# Single replacements in a minibinder against a DUF3887 domain-containing protein

The target was a DUF3887 domain-containing protein from Pedobacter lusitanus.

Target sequence: MQMKSSILLIIVSLSSFSVFAQDKYAEDAAKKFVAQFNSQKYDDIFDSFSSRYQKKVTKEGLRSYLKQIKGMTGGFKSAHFKTKSYRLYSYFLIAKIEGINADFQFRTDSDNKIDFISFQRIGGSSSPPPIGSINK

Starting binder sequence: MSFKFYIPFLNVPVFMSIEEAAKSDDPKLREIAQILVEKPNPLLLGTILEIDDDPETAEEIKKYLEEEGIPYKEVSEEEFDRLFDEIMAKAQQ

Co-folded model of the target and the binder:
């Protein structure tokens, strides 16, 4: 059973190379975001953004926004892919506080850096304010 | 190279799939999406469309829009990102 499962996984990986590689970058980005968020490394999240997004938001503004979300959720215990449209990804996040969920979206640039994030809603309460953007 | 369009008469629901759009009751959206449904991974939401490195599909879209008299504009990356930010902010309300 384990040997057959390993062989099947290899075959699926090879047949989906291009699409799977793109989805893996999104999965890694979502997992990294959750890990950094849970560790309250908000400045590290900002530093990982694209140059475009670093011009749209401030490090202090992001920190304040994410601290608010951390207070509402206690952090996130899991992230589940919902859908994608080209380089825009939507994830469903399960909060550590029971019964709380969030819809999380992010976009990547050509260097696979996050160049936009948004929390659409947090279950059981109104959505938090979106991250502030300076329109250029 | 990507091709970026602003098509003000469209109002594509955020995260509607290309396949869903190709079955829309809106004939303009339906026809545009049908051009895209067999193509790799375009971004289509609100009033904007992005086509990744596929000039033949970009020309097919332009030809359709022009034949149908549908106003559109090719936009820079900067204008596209501004429109994207506006669309996503509005969807959060």
């Amino acid at each position: 059973m384990q040997m057959k499962s390993s062989i099947l996984l290899i075959i699926v990986s090879l047949s989906s190379f291009s699409v799977f590689a793109q989805d893996k970058y999104a999965e890694d980005a979502a997992k990294k975001f959750v890990a950094q968020f849970n560790s309250q490394k908000y400045d590290d999240i900002f530093d990982s953004f694209s140059s475009r997004y670093q011009k749209k938001v401030t490090k202090e503004g992001l920190r304040s926004y994410l601290k608010q979300i951390k207070g509402m959720t206690g952090g996130f215990k899991s992230a589940h892919f919902k859908t994608k449209s080209y380089r825009l990804y939507s994830y469903f996040l399960i909060a550590k506080i029971e019964g709380i969920n969030a819809d999380f979206q992010f976009r990547t640039d050509s260097d696979n850096k996050i160049d936009f994030i948004s929390f659409q809603r947090i279950g059981g309460s109104s959505s938090p304010p979106p991250i502030g953007s300076i329109n250029k | 190279m990507s091709f970026k369009f602003y098509i003000p008469f469209l109002n594509v629901p955020v995260f509607m799939s290309i396949e869903e759009a190709a079955k829309s009751d809106d004939p303009k959206l339906r026809e545009i999406a049908q051009i895209l449904v067999e193509k790799p991974n375009p971004l289509l939401l609100g009033t904007i469309l992005e086509i990744d490195d596929d000039p033949e599909t970009a020309e097919e879209i332009k030809k359709y829009l022009e034949e149908e008299g549908i106003p559109y504009k090719e936009v820079s990356e900067e204008e596209f990102d501004r429109l994207f930010d506006e669309i996503m902010a509005k969807a959060q309300q």

All structures and binding changes described here were computed predictions, not measurements.

1. The first candidate carried Asp85→Trp in the binder's fourth helix, where the aspartate formed salt bridges with target Arg52 and Lys56. It ranked far lower than its parent, the starting design. No reliable binding pose emerged, probably because a bulky, neutral ring cannot pair with those positive charges.

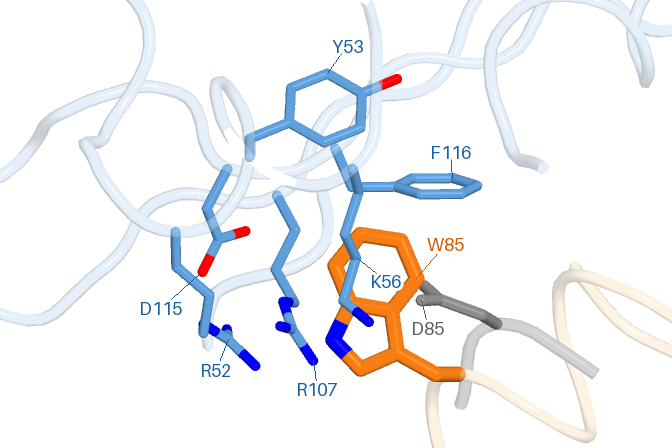
Asp85→Trp near target Arg52, Lys56 and Arg107, with the old side chain in gray, the new one in orange and target residues in blue. Each close-up shows one of several predicted models, with close polar atoms joined by dashes; some don't hold up in repeat predictions, and the text doesn't count them.

2. Leu43→Pro altered a residue in the binder's second strand that rested against target Tyr86. Predicted binding was much worse, and the model could not place the binder with confidence. Proline lacks a backbone NH and may have distorted the strand, besides removing the leucine contact.

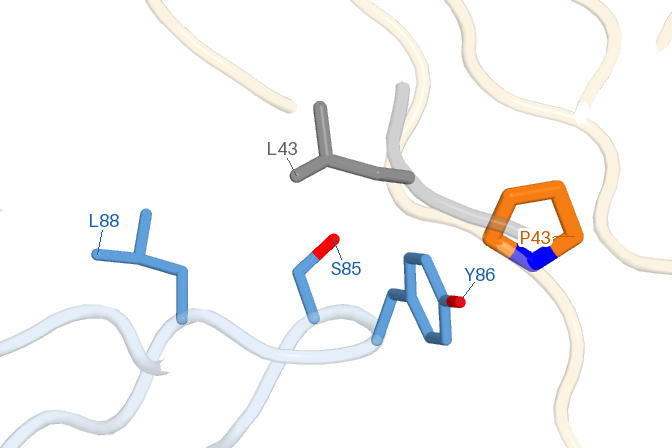
Leu43→Pro, overlaid on the parent's pose, with target Ser85, Tyr86 and Leu88.

3. Binder Phe84, in the fourth helix, lay against target Leu88, Arg107 and Phe116. The replacement Phe84→Thr was expected to hurt greatly. It left the pose uncertain, plausibly because a small, polar side chain could not cover this largely nonpolar patch.

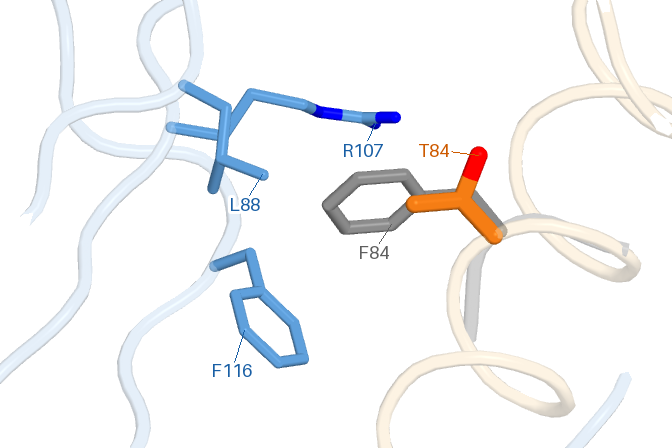
Phe84→Thr, superimposed on the parent's pose, with target Leu88, Arg107 and Phe116.

4. Glu50→Gln neutralized a residue in the binder's third strand that touched target Tyr86 and formed a salt bridge with Arg87. The candidate ranked lower and had no dependable pose. Glutamine is nearly the same shape as glutamate, which suggested that the charge mattered.

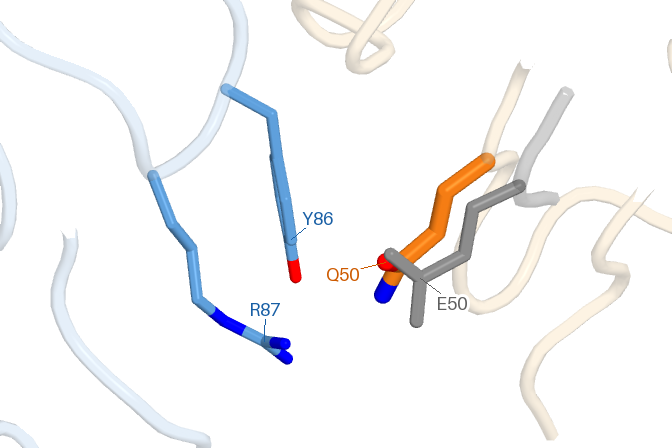
Glu50→Gln beside target Tyr86 and Arg87.

5. Arg82→Lys changed a residue in the binder's fourth helix that had no consistent target contact. The ranking was essentially unchanged, and the parent was retained. Lysine also made no lasting contact and preserved the charge, which may explain the tolerance. Elsewhere, binder Phe15 reached target Gln120, Pro42 made a backbone hydrogen bond to target Ser85, and Asp81 paired with target Arg87, while binder Met88 left target Leu88.

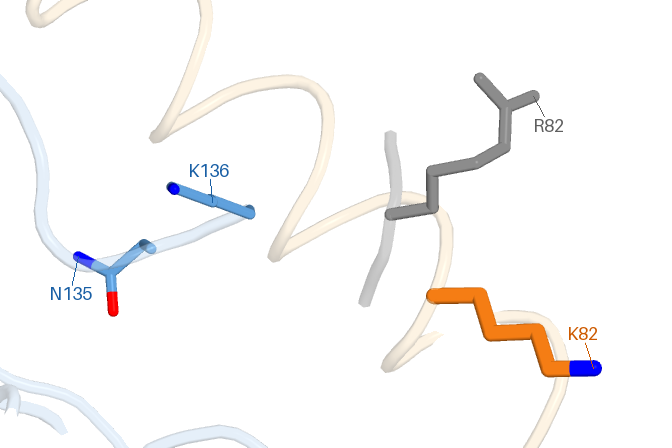
Arg82→Lys with target Asn135 and Lys136.

6. Phe84→Tyr added a hydroxyl to the binder ring that met target Leu88, Arg107 and Phe116. This candidate was predicted to bind far more weakly, and its placement was unresolved. Taken with the threonine result, this suggested that the site needs a large side chain without a polar group; the hydroxyl may have been crowded or buried without a partner.

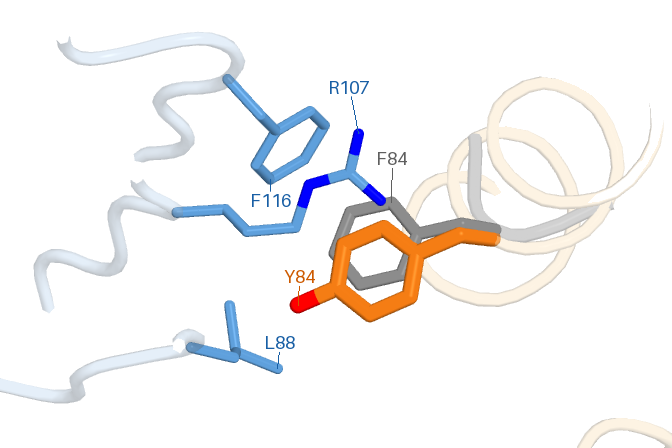
Phe84→Tyr, laid over the parent's pose, with target Leu88, Arg107 and Phe116.

7. Glu50→Gly removed the binder side chain that contacted target Tyr86 and Arg87. The candidate ranked much lower, with no trustworthy pose. Like glutamine, glycine lacks the charge, but it also gives up the packing and may loosen the strand, which could account for the larger drop.

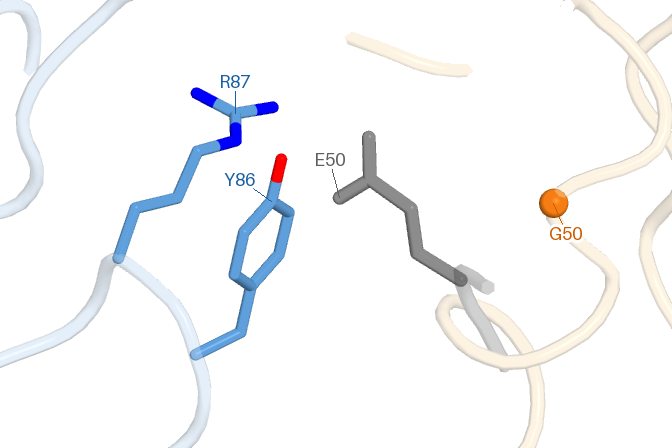
Glu50→Gly, overlaid on the parent's pose, with target Tyr86 and Arg87.

8. Binder Pro42, in the second strand, only grazed target Ser85 and Tyr86. With Pro42→Val, the candidate was predicted to bind better and became the new parent. Valine itself merely brushed Tyr86, but the pose shifted and binder Phe15 gained contact with target Tyr89. The benefit was probably indirect, since valine suits a strand better than proline does.

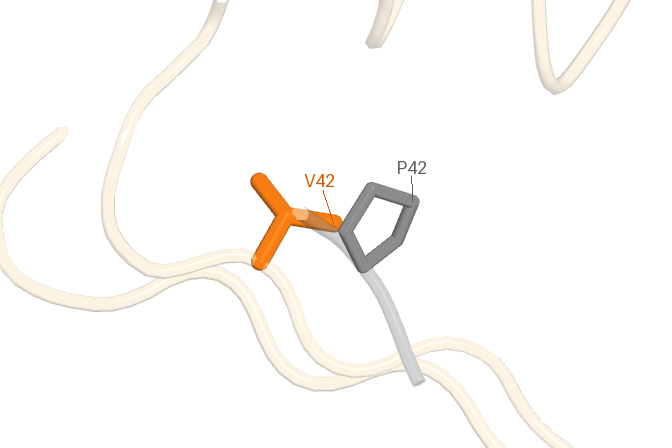
Pro42→Val, with no target residue near enough to be drawn.

9. Asp81→Arg reversed a charge in the binder's fourth helix, where the aspartate formed salt bridges with target Arg52 and Arg107. The replacement was expected to hurt severely. The model settled on no clear pose, consistent with repulsion between the new arginine and this basic patch.

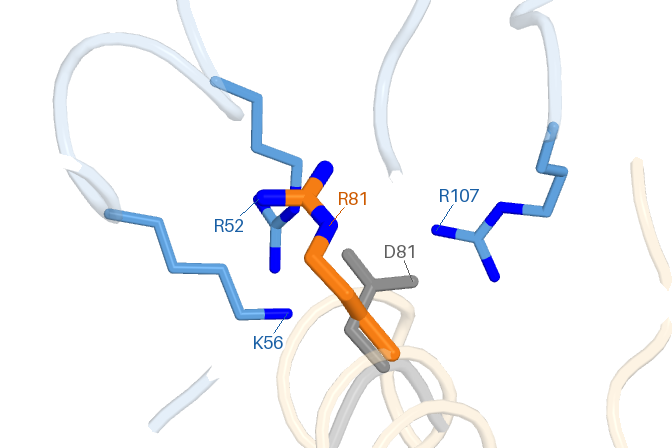
Asp81→Arg, superimposed on the parent's pose, with target Arg52, Lys56 and Arg107.

10. Glu50→Pro replaced the binder glutamate that paired with target Arg87. Predicted binding was far worse. In a shifted pose, binder Pro50, Ser2 and Lys4 met target Tyr86, and binder Leu45 met target Leu88. However, binder Asn41 and Leu43 lost Tyr86, and Phe15 lost target Tyr89. All three replacements at this position removed the negative charge, and proline probably disturbed the strand as well.

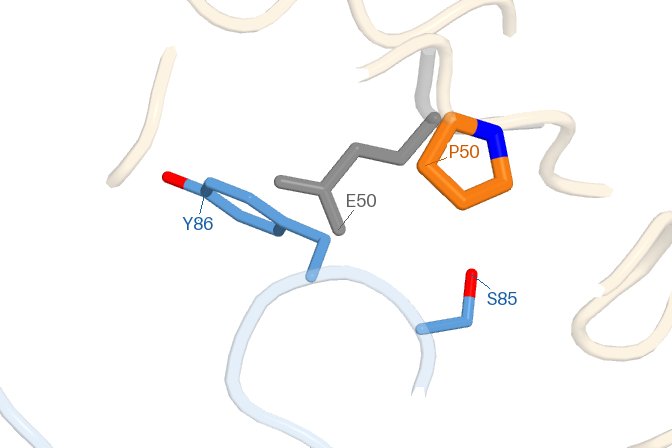
Glu50→Pro, with the parent overlaid on the new pose, beside target Ser85 and Tyr86.

11. Ser2→Ala removed a hydroxyl from the binder's first strand, at a position with no regular target contact. The candidate ranked lower. Alanine likewise made no persistent contact, and binder Asp81 gained a salt bridge with target Lys56. These contacts did not explain the decline.

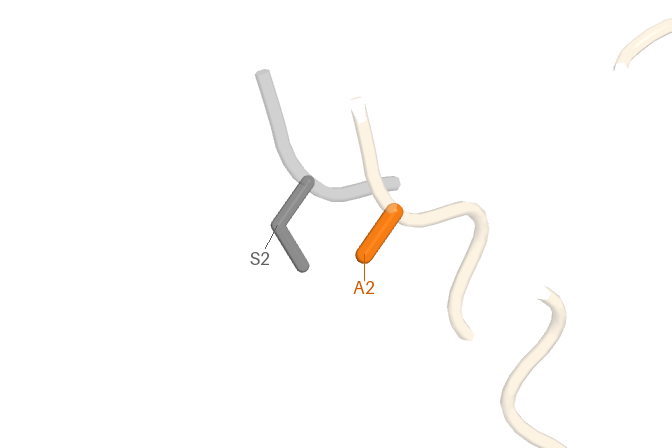
Ser2→Ala, with no target residue close enough to appear.

12. Binder Met88, in the fourth helix, lay against target Leu88, Gln105 and Phe116. Met88→Ser was predicted to weaken binding. Serine retained only Phe116, and the pose moved: binder Phe15 exchanged target Thr83, Leu88 and Tyr89 for Gln120, while Val42 made a backbone hydrogen bond to target Ser85. The short, polar side chain probably left the nonpolar patch underfilled.

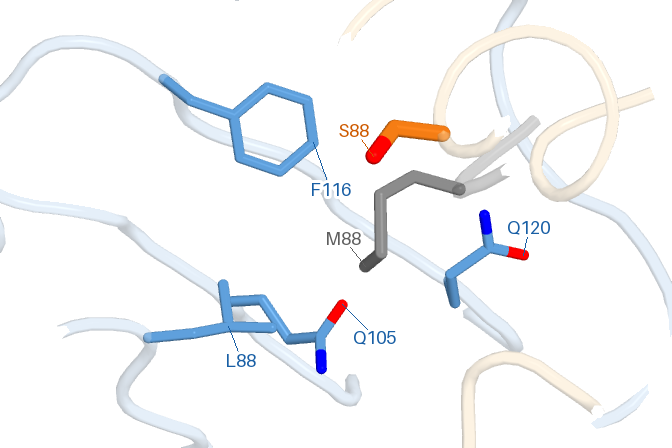
Met88→Ser with target Leu88, Gln105, Phe116 and Gln120.

13. Phe15→His altered a binder loop residue that spanned target Thr83, Lys84, Leu88, Tyr89, Ser90 and Gln105. The candidate ranked about level with the parent, which was kept. The pose shifted, and histidine made only a glancing contact with target Arg121. The contacts did not explain this tolerance, but the phenylalanine was apparently less essential than its broad footprint implied.

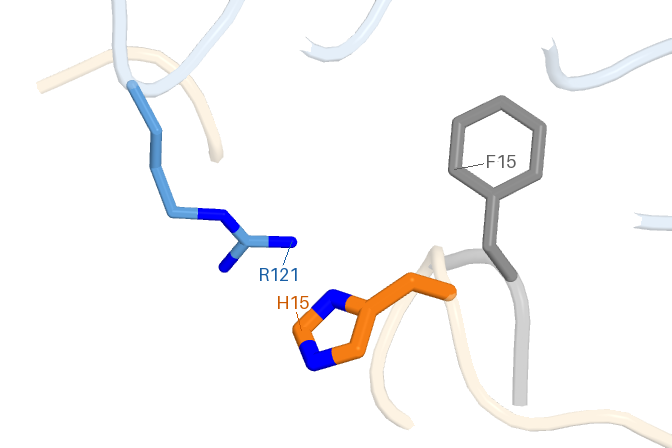
Phe15→His, with the parent laid over the new pose, near target Arg121.

14. Leu44→Arg changed a residue in the binder's second strand that lay just within reach of target Ser85. Much weaker binding was predicted, and no confident arrangement of the chains was found. So slight a contact could hardly explain this; a long, charged side chain may have disrupted the binder's own packing or been repelled by the target's basic residues.

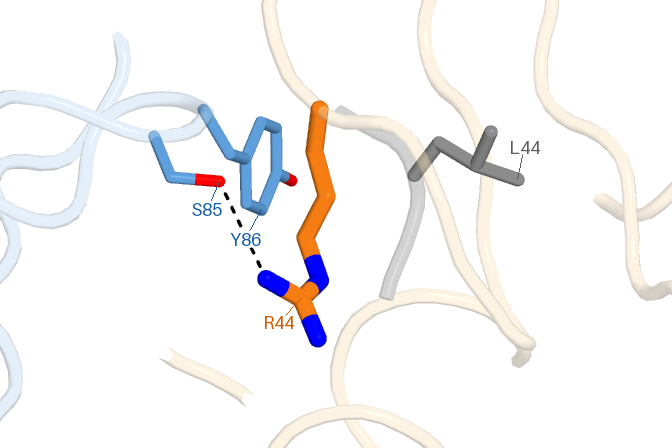
Leu44→Arg beside target Ser85 and Tyr86.

15. Binder Gln92, near the end of the fourth helix, touched target Gln120 and Pro130. With Gln92→Arg, the candidate was predicted to bind far more tightly and became the parent. Arginine donated hydrogen bonds to the backbones of target Phe119 and Ile131, while its own backbone bonded to Gln120, against which it also packed. Its reach and hydrogen-bond donors probably anchored the helix end, outweighing the loss of contacts between binder Leu43 and target Ser85 and between binder Glu50 and target Arg87.

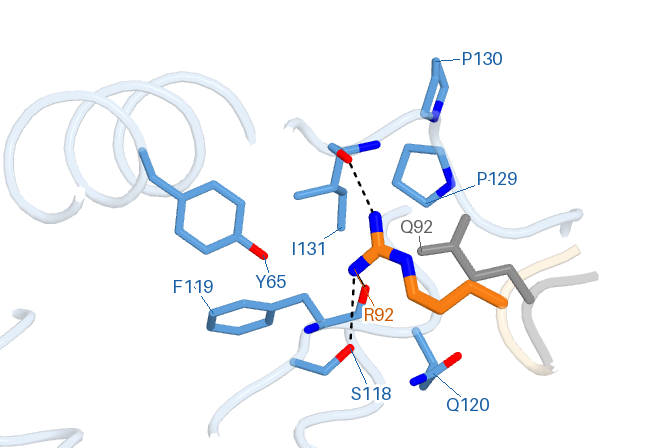
Gln92→Arg with target residues including Phe119, Gln120, Pro130 and Ile131.

16. Asp53→Asn neutralized a binder loop residue that had no stable contact with the target. The candidate ranked far lower. Asparagine made no steady contact either. Binder Leu43 regained target Ser85 and Glu50 regained target Arg87, while Phe15 lost target Tyr89. These changes did not clearly explain the drop, although the aspartate may have supported the loop or contributed longer-range attraction.

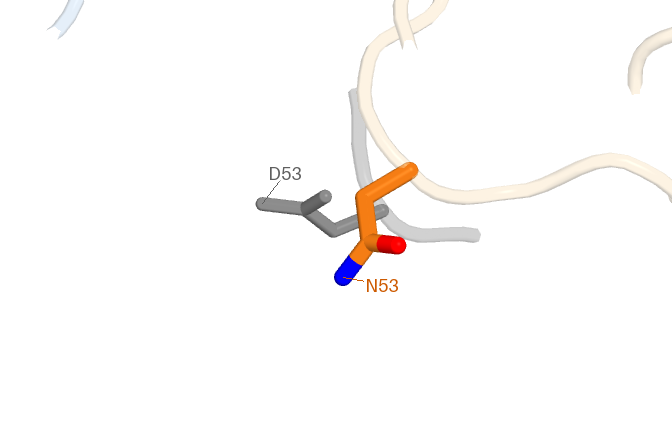
Asp53→Asn, with no target residue within drawing range.

The best design was candidate 15, which combined Pro42→Val and Gln92→Arg. It ranked far higher than the starting design, and its interface was predicted with confidence.

Final binder sequence: MSFKFYIPFLNVPVFMSIEEAAKSDDPKLREIAQILVEKPNVLLLGTILEIDDDPETAEEIKKYLEEEGIPYKEVSEEEFDRLFDEIMAKARQ

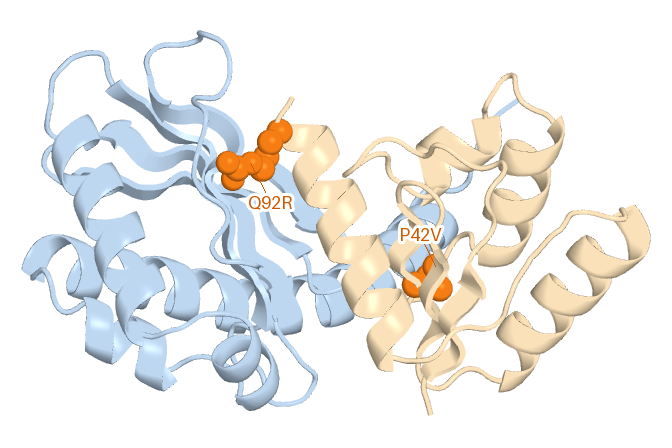
The final complex, with the target in pale blue, the binder in pale orange and the side chains from Pro42→Val and Gln92→Arg as orange spheres.

For this target, the predictions favored a binder helix offering three kinds of side chain. Acidic residues belonged opposite the target's Arg52, Lys56 and Arg107 patch: in the final model, binder Asp81 and Asp85 paired with Lys56, and the untested Glu77 with Arg52. Large nonpolar residues, binder Phe84 and Met88, covered target Leu88 and Phe116. Arginine at binder position 92 reached the backbones of target Phe119 and Ile131.

Around target Tyr86, the predictions favored an undisturbed binder sheet, with valine at 42 and leucine at 43 and 44. Binder Asn41 and Asp52 also contacted Tyr86, the latter through a hydrogen bond, but neither was varied. Binder Glu50 was preferred to each alternative tried, although its salt bridge was absent from the final model, and Phe15 tolerated histidine despite its broad contact.

The predictions argued against proline or glycine at the tested strand positions, polar groups at binder positions 84 and 88, arginine at 44 or 81, and tryptophan at 85. They also favored keeping binder Ser2 and Asp53, showing that a residue without steady target contact was not necessarily free to change.